A binder for this site on a VOC domain-containing protein from Corynebacterium had to solve a problem of mixed chemistry. The target's strands presented aromatic and aliphatic side chains interspersed with polar ones, bordered by a short helix and by loops carrying both kinds of charge. Covering the greasy groups meant displacing water from their polar neighbors too.

Target sequence: MSVPPPIRLEHRQIYVNLPAADLPKLREFYRALGWRLNETFSGEQTASFEVSDHIVVMLLERGYFDSFHQRESIEPRGPREMLNALSASSARDVDELIRRAREAGGTVFREPEGQGPMYSAAFDDPEGHGWEVVYMDPAVLS

Starting binder sequence: SDSPEEVEAALEELIEALLALGEAAGEEEEARIFLEVFREYHPDGAEKLRAIAEETRRAMDAEDLRDAFYSILYQMRRLGGGPEFEERLREARQ

Folding the sequences together gives this model.
């Protein structure tokens, strides 16, 4: 019996699906960050945000989110399972995103801080979904 | 509110656009399977269906047609009938 040759998988897109107990409120939060709402793929139970060319964040009304799996979803601000990190183009962009997150009603749990070539911060949205944002200074990396 | 005729026309426009993109992406059979189910579980409203059709036609200019095709399919699935849509897709592939 032969073993199939290995194939190299190339994953070009990520769709981050987040449950939203209060979809209208979370939609407003992510719009305030400056992420583009894709009206075509958004509706009463779904908000699709194009964060970049290859990163889509999809907010799904909690009941609708739960219809796609056979497990229980954690409650808003429950135990943390995941912490996603996004790159930023500059330290100023890190500062600006954190300012917007705070003003929109998120919780900044790590203030912008430099550490070697890295400048980063972290926040939660109003339901406790966490994000890190990281700028890596290319002058230090070269 | 949209008449059944308006919804039907918008749906046919979307079908034509998605088949064209699917063929260009080398995924025509996948597009046909998907659309067979989507006809039963599409969202109401001609305006939404036309918006999807327009975005699908614009995707013909994408840097990677296959990525664009599957991005549109994935997001359409989130607008569809949820678990019933997913079950019907599995059945249609048999």
């Amino acid at each position: 019996m032969s073993v199939p040759p290995p194939i190299r998988l190339e994953h070009r897109q990520i769709y981050v699906n987040l449950p939203a107990a209060d979809l209208p409120k979370l939609r407003e939060f992510y719009r305030a960050l400056g992420w583009r709402l894709n009206e075509t793929f958004s509706g009463e139970q779904t908000a699709s945000f194009e964060v970049s060319d290859h990163i889509v964040v999809m907010l799904l009304e909690r009941g609708y989110f739960d219809s796609f799996h056979q497990r229980e979803s954690i409650e808003p601000r429950g135990p943390r399972e995941m912490l996603n990190a996004l790159s930023a183009s500059s330290a100023r962009d890190v500062d600006e995103l954190i300012r917007r997150a705070r003003e929109a009603g998120g919780t900044v749990f790590r203030e912008p801080e430099g550490q070697g070539p890295m400048y980063s911060a972290a926040f939660d949205d109003p339901e406790g979904h966490g994000w890190e944002v990281v700028y890596m200074d290319p002058a230090v990396l070269s | 509110s949209d008449s059944p005729e308006e919804v039907e026309a918008a749906l046919e426009e979307l079908i034509e656009a998605l088949l064209a993109l699917g063929e260009a992406a080398g995924e025509e059979e996948e597009a046909r399977i998907f659309l067979e189910v989507f006809r039963e579980y599409h969202p109401d409203g001609a305006e939404k269906l036309r918006a999807i059709a327009e975005e699908t036609r614009r995707a013909m200019d994408a840097e990677d047609l296959r990525d664009a095709f599957y991005s549109i399919l994935y997001q359409m699935r989130r607008l569809g009938g949820g678990p019933e849509f997913e079950e019907r897709l599995r059945e249609a592939r048999q």

All structures and binding outcomes described here were computed, not measured. The 94-residue starting binder, the first incumbent, met the target mainly through its third and fourth helices. Each design was made from the incumbent and compared with it.

The first design combined E55K and L79D. The binder's Glu55, in helix 3, had hydrogen-bonded to the target's Asn38 and lain close to the like charge of Glu50. Both it and the binder's Leu79, in helix 4, had rested against the target's Phe41. The pair was predicted to bind worse, and no reliable pose emerged. A carboxylate beside an aromatic ring may have been costly, but the two effects could not be separated.

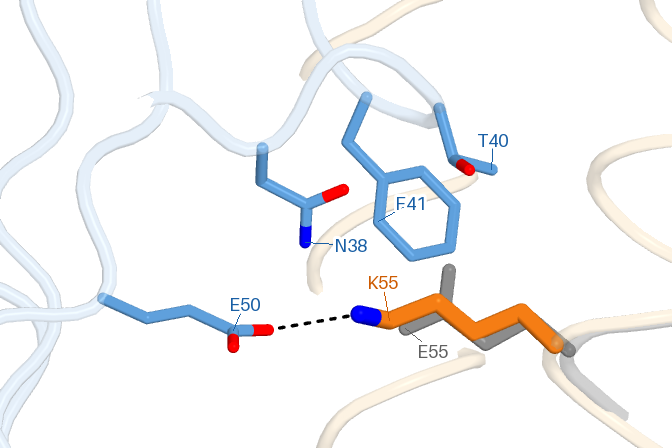
E55K beside the target's Asn38, Thr40, Phe41 and Glu50, with the old side chain gray, the new one orange and target residues blue. Here and below, any dashes link polar atoms that lie close in one sampled model; a bond that most other predictions lack is treated as absent in the text.

Y74P replaced a helix 4 tyrosine that had packed against the target's Tyr15 and Met58 and hydrogen-bonded to Asn17. The calculation disfavored it and could not place the binder with confidence. Proline offered neither the ring nor the hydroxyl and, lacking an amide hydrogen, probably disturbed the helix.

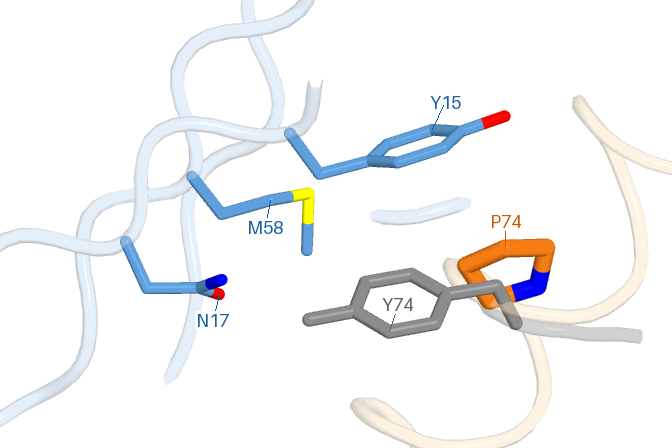
Y74P with the target's Tyr15, Asn17 and Met58.

Y74R revisited that tyrosine together with K48L, at a helix 3 lysine that had hydrogen-bonded to the target backbone at Glu39, Thr40 and Ser42. This design was expected to be a far weaker binder, with no dependable pose. Leucine could not replace the lysine's hydrogen bonds, and arginine brought charge toward a largely nonpolar patch; either may have contributed.

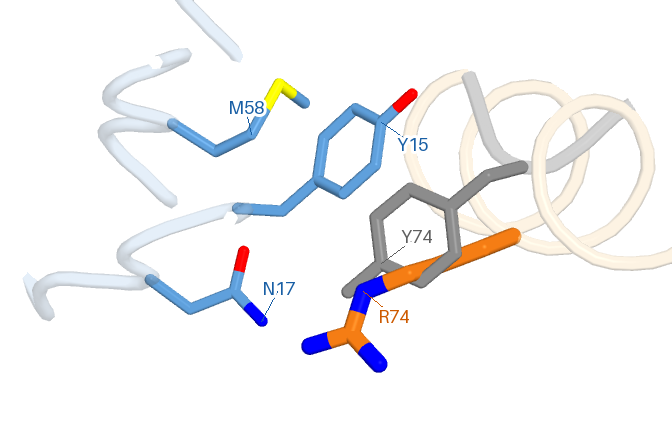
Y74R with the target's Tyr15, Asn17 and Met58.

I52W and R78L came next. The binder's Ile52, in helix 3, had leaned on the target's Thr40 and Phe41. Its Arg78, in helix 4, had hydrogen-bonded to the target's Asn17, made backbone hydrogen bonds with Thr46 and Tyr64, and lain across Met58, Leu60 and Phe68. The design was inferior by the score, and its placement was uncertain. Tryptophan may have crowded the target's loop, or leucine may have lacked the necessary reach and polar tip.

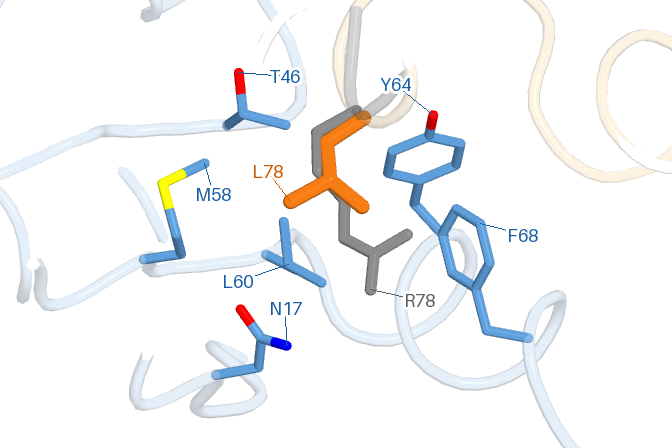
R78L among the target's Asn17, Thr46, Met58, Leu60, Tyr64 and Phe68.

D67Y exchanged a helix 4 aspartate that had lain against the target's Arg12 and formed a salt bridge with it. Binding was predicted to be worse. No trustworthy pose was available to show whether the lost charge or the bulky ring mattered more.

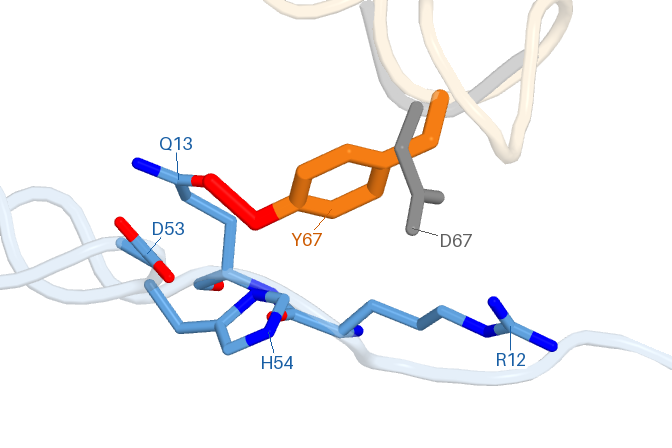
D67Y near the target's Arg12, Gln13, Asp53 and His54.

R78Y, made alone, returned to the binder arginine that spanned the target's Asn17, Met58, Leu60 and Phe68. The calculation rated it about level with the incumbent, which stayed. Tyrosine kept the hydrogen bonds with the target's Asn17 and Tyr64, covered the same nonpolar residues and added packing on Tyr64. The bond to Thr46 lapsed, as did the binder's Tyr74 contact with the target's Met58. A long side chain with a polar tip apparently sufficed, charged or not.

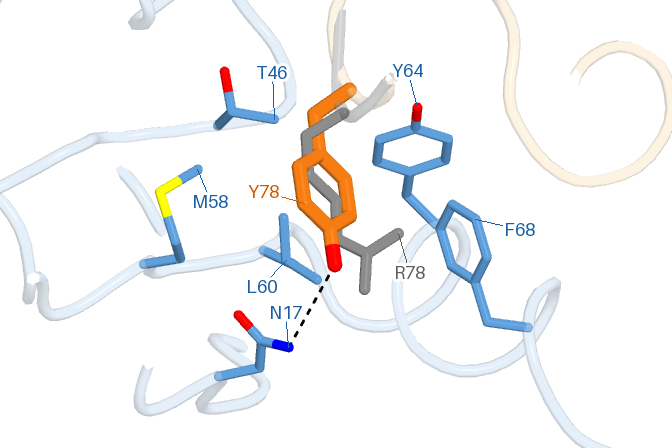
R78Y among the target's Asn17, Met58, Leu60, Tyr64 and Phe68.

Q75H and G80E both lay in helix 4. The glutamine had contacted the target's Phe41 and Met58 and hydrogen-bonded to Ser48; the glycine had only grazed Tyr64. The pair was predicted to bind better and became the incumbent. Histidine kept the glutamine's partners and also reached the target's Val56, while the glutamate remained marginal and the binder's Tyr74 lost touch with the target's Met58. A flat, hydrogen-bonding ring plausibly suited this mixed surface, though replacing glycine may also have steadied the helix.

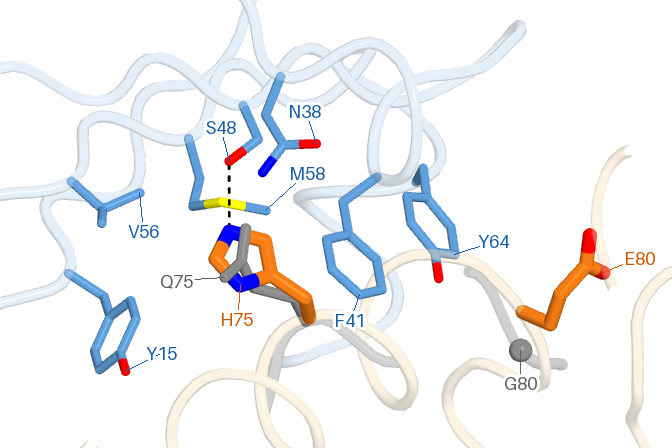
Q75H and G80E with the target's Phe41, Ser48, Val56, Met58 and Tyr64.

E55M and L79F altered the two binder residues flanking the target's Phe41, the glutamate also being a partner of Asn38. The calculation strongly disfavored the combination and settled on no credible pose. Methionine gave up a hydrogen bond, and phenylalanine may have been too large for the space; neither was tested alone.

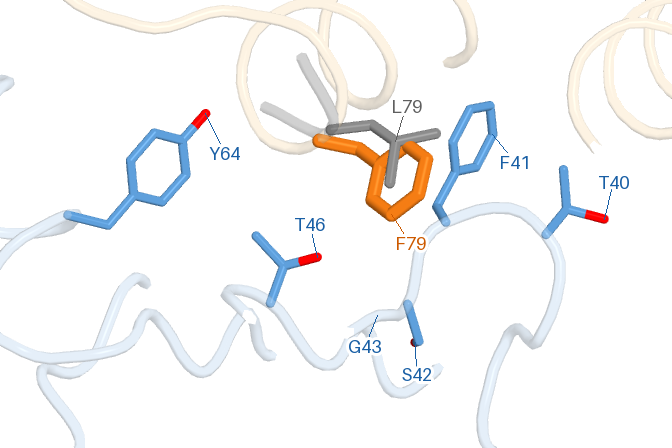
L79F beside the target's Thr40, Phe41, Ser42 and Thr46.

E80K and G82A changed a binder glutamate that brushed the target's Tyr64 and a loop glycine that brushed Tyr64 and Phe68. A weaker binder was expected. Both new residues still only skimmed Tyr64, so the contacts explained little. The turn after helix 4 may have needed glycine's flexibility.

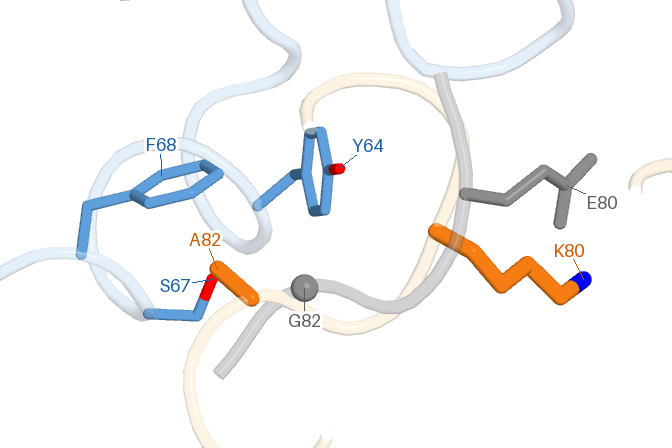
G82A and E80K near the target's Tyr64, Ser67 and Phe68.

E55L, H75L and R77M removed the binder's hydrogen-bonding partners for the target's Asn38 and Ser48, along with a helix 4 arginine that scarcely met Tyr64. The design was inferior by the score. Leu55 of the binder packed on the target's Thr40 and Phe41, Leu75 on Tyr15, Phe41 and Met58, and the methionine stayed peripheral. The binder's Pro83 gained the target's Phe68, while its Ile72 left Phe41. Nonpolar contact seemingly did not repay the lost hydrogen bonds.

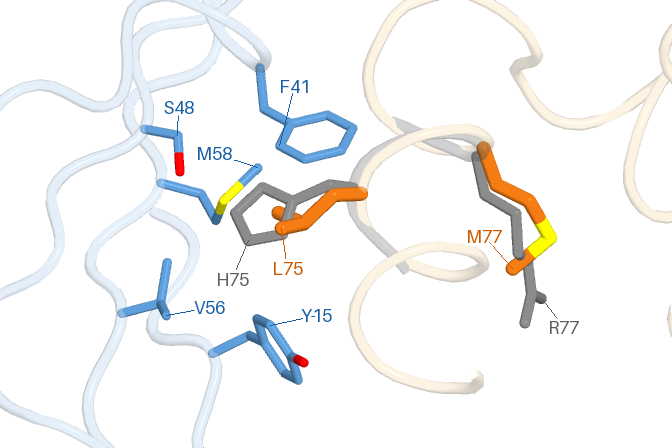
H75L and R77M with the target's Tyr15, Phe41, Ser48, Val56 and Met58.

S71R and L79A, both in helix 4, replaced a serine that hardly reached the target's Tyr15 and the leucine on Phe41. The calculation favored this design, and both substitutions were carried forward. The arginine hydrogen-bonded to the target's Gln13 and to the backbone of Ser52 and Asp53, and lay along Asp53; the alanine still touched Phe41. The binder's Lys48 lost its bonds to the target's Glu39 and Ser42, and its His75 left Met58. The arginine's reach into an acidic, polar loop was a likely benefit, although the smaller alanine may have helped.

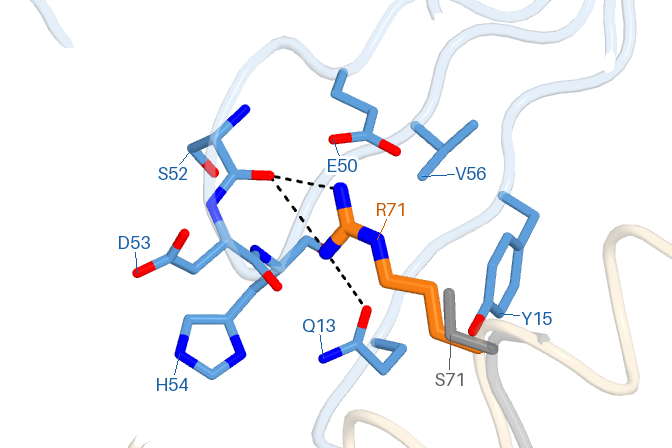
S71R with the target's Gln13, Tyr15, Ser52 and Asp53.

E84D shortened a helix 5 side chain that had no lasting contact with the target. Predicted binding was essentially unchanged, and the incumbent was kept. The aspartate carried the same charge and likewise stayed clear of the interface.

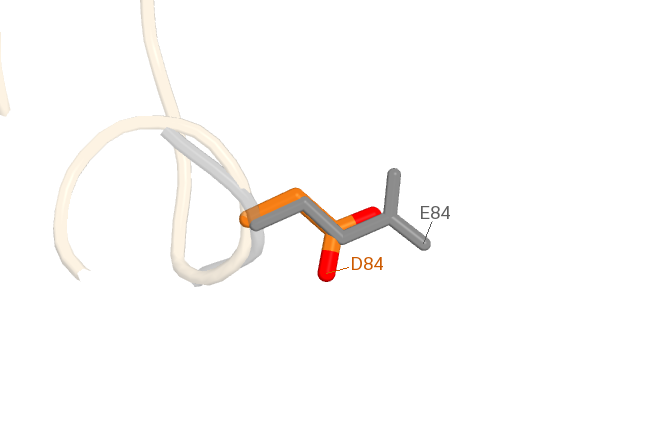
E84D, with no target residue close enough to be drawn.

R77Q removed the charge from the binder arginine at the fringe of the target's Tyr64. It was expected to be a stronger binder and became the incumbent. Glutamine was just as peripheral, but the binder's Tyr74 regained the target's Met58, its Ala79 met Thr46, and its Glu80 met Phe41. The benefit seemed indirect, perhaps a small reseating of helix 4.

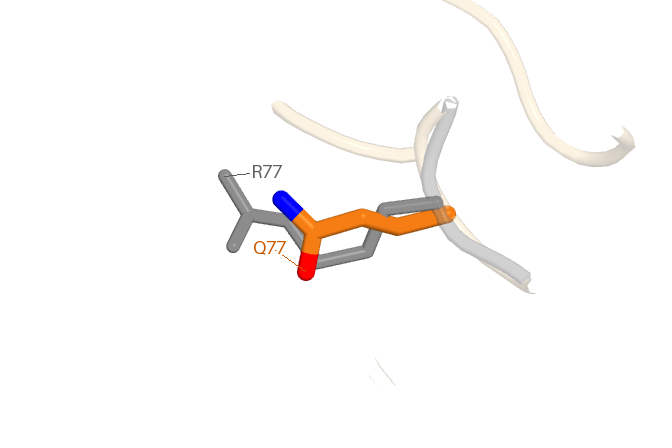
R77Q, with no target residue near enough to be shown.

P4E, T56I and Y70D lay in helices 1, 3 and 4. The proline and threonine had no persistent target contact, and the tyrosine had only grazed the target's Tyr15. The design was superior by the score, and all three were retained. The new residues engaged the target no more than the old, so the contacts did not account for the gain.

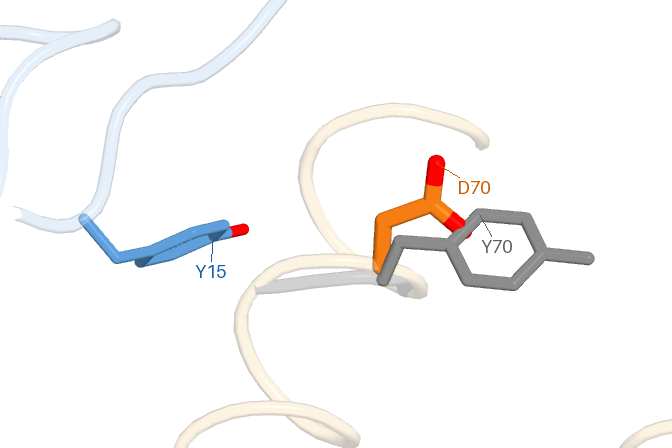
Y70D near the target's Tyr15.

D64Y, D67W and H75V replaced the binder's loop and helix aspartates, both salt-bridged to the target's Arg12, and the histidine that met Phe41, Val56 and Ser48. The design was predicted to bind far worse. The new tyrosine found no steady partner, and valine kept only the target's Phe41. Tryptophan packed on the target's Arg12 and His54, with a backbone hydrogen bond to Gln13. Despite some added packing by the binder's Arg71 and Arg78, losing the salt bridges and the Ser48 bond together probably cost too much.

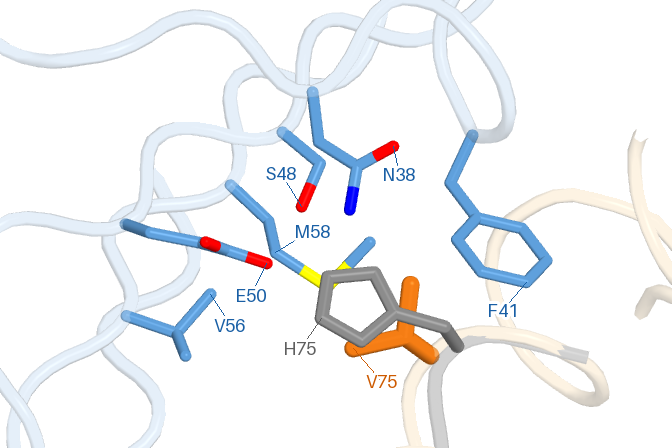
H75V with the target's Phe41, Ser48, Val56 and Met58.

D67L changed only the helix aspartate paired with the target's Arg12. The calculation judged it about equal, and the incumbent remained. Leucine packed on the target's Arg12, Gln13 and His54 and made a backbone hydrogen bond with Gln13. That salt bridge thus seemed replaceable while the binder's Asp64 remained. The earlier result with tyrosine may have reflected its shape more than the lost charge, though the incumbent had changed since.

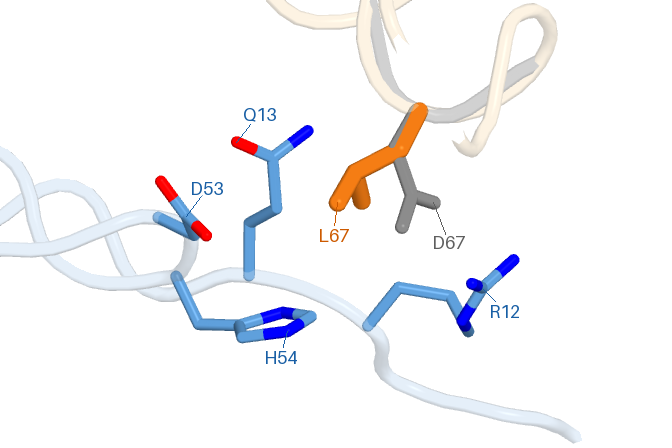
D67L with the target's Arg12, Gln13, Asp53 and His54.

The best design overall carried P4E, T56I, Y70D, S71R, Q75H, R77Q, L79A and G80E. It was predicted to bind far better than the start, with a confidently modelled interface.

Final binder sequence: SDSEEEVEAALEELIEALLALGEAAGEEEEARIFLEVFREYHPDGAEKLRAIAEEIRRAMDAEDLRDAFDRILYHMQRAEGGPEFEERLREARQ

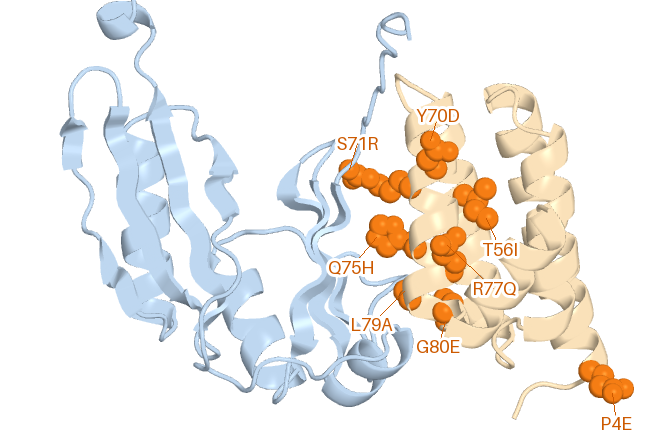
The final complex, with the target pale blue, the binder pale orange and side chains that differ from the start as orange spheres.

The predictions favored a binder whose fourth helix combined packing with hydrogen bonding. They preferred tyrosine at binder position 74 for the target's Tyr15, Asn17 and Met58, histidine at 75 for Phe41, Ser48 and Val56, and arginine or tyrosine at 78 for Asn17, Met58 and Phe68. Arginine at 71 reached the target's loop at Asp53, in a design that also had a small alanine at 79, and glutamine was preferred to arginine at 77. Near the target's Arg12, the favored designs kept an aspartate at binder position 64, while 67 accepted aspartate or leucine. They also kept the binder's Lys48, Ile52 and Glu55 along the target's loop from Asn38 to Phe41.

The calculations argued against proline at binder position 74 and tyrosine at 67. On the weaker evidence of combined substitutions, they also discouraged aspartate or phenylalanine at 79, tryptophan at 52, alanine at 82, and trading the hydrogen bonds at 48, 55, 75 or 78 for purely nonpolar contact.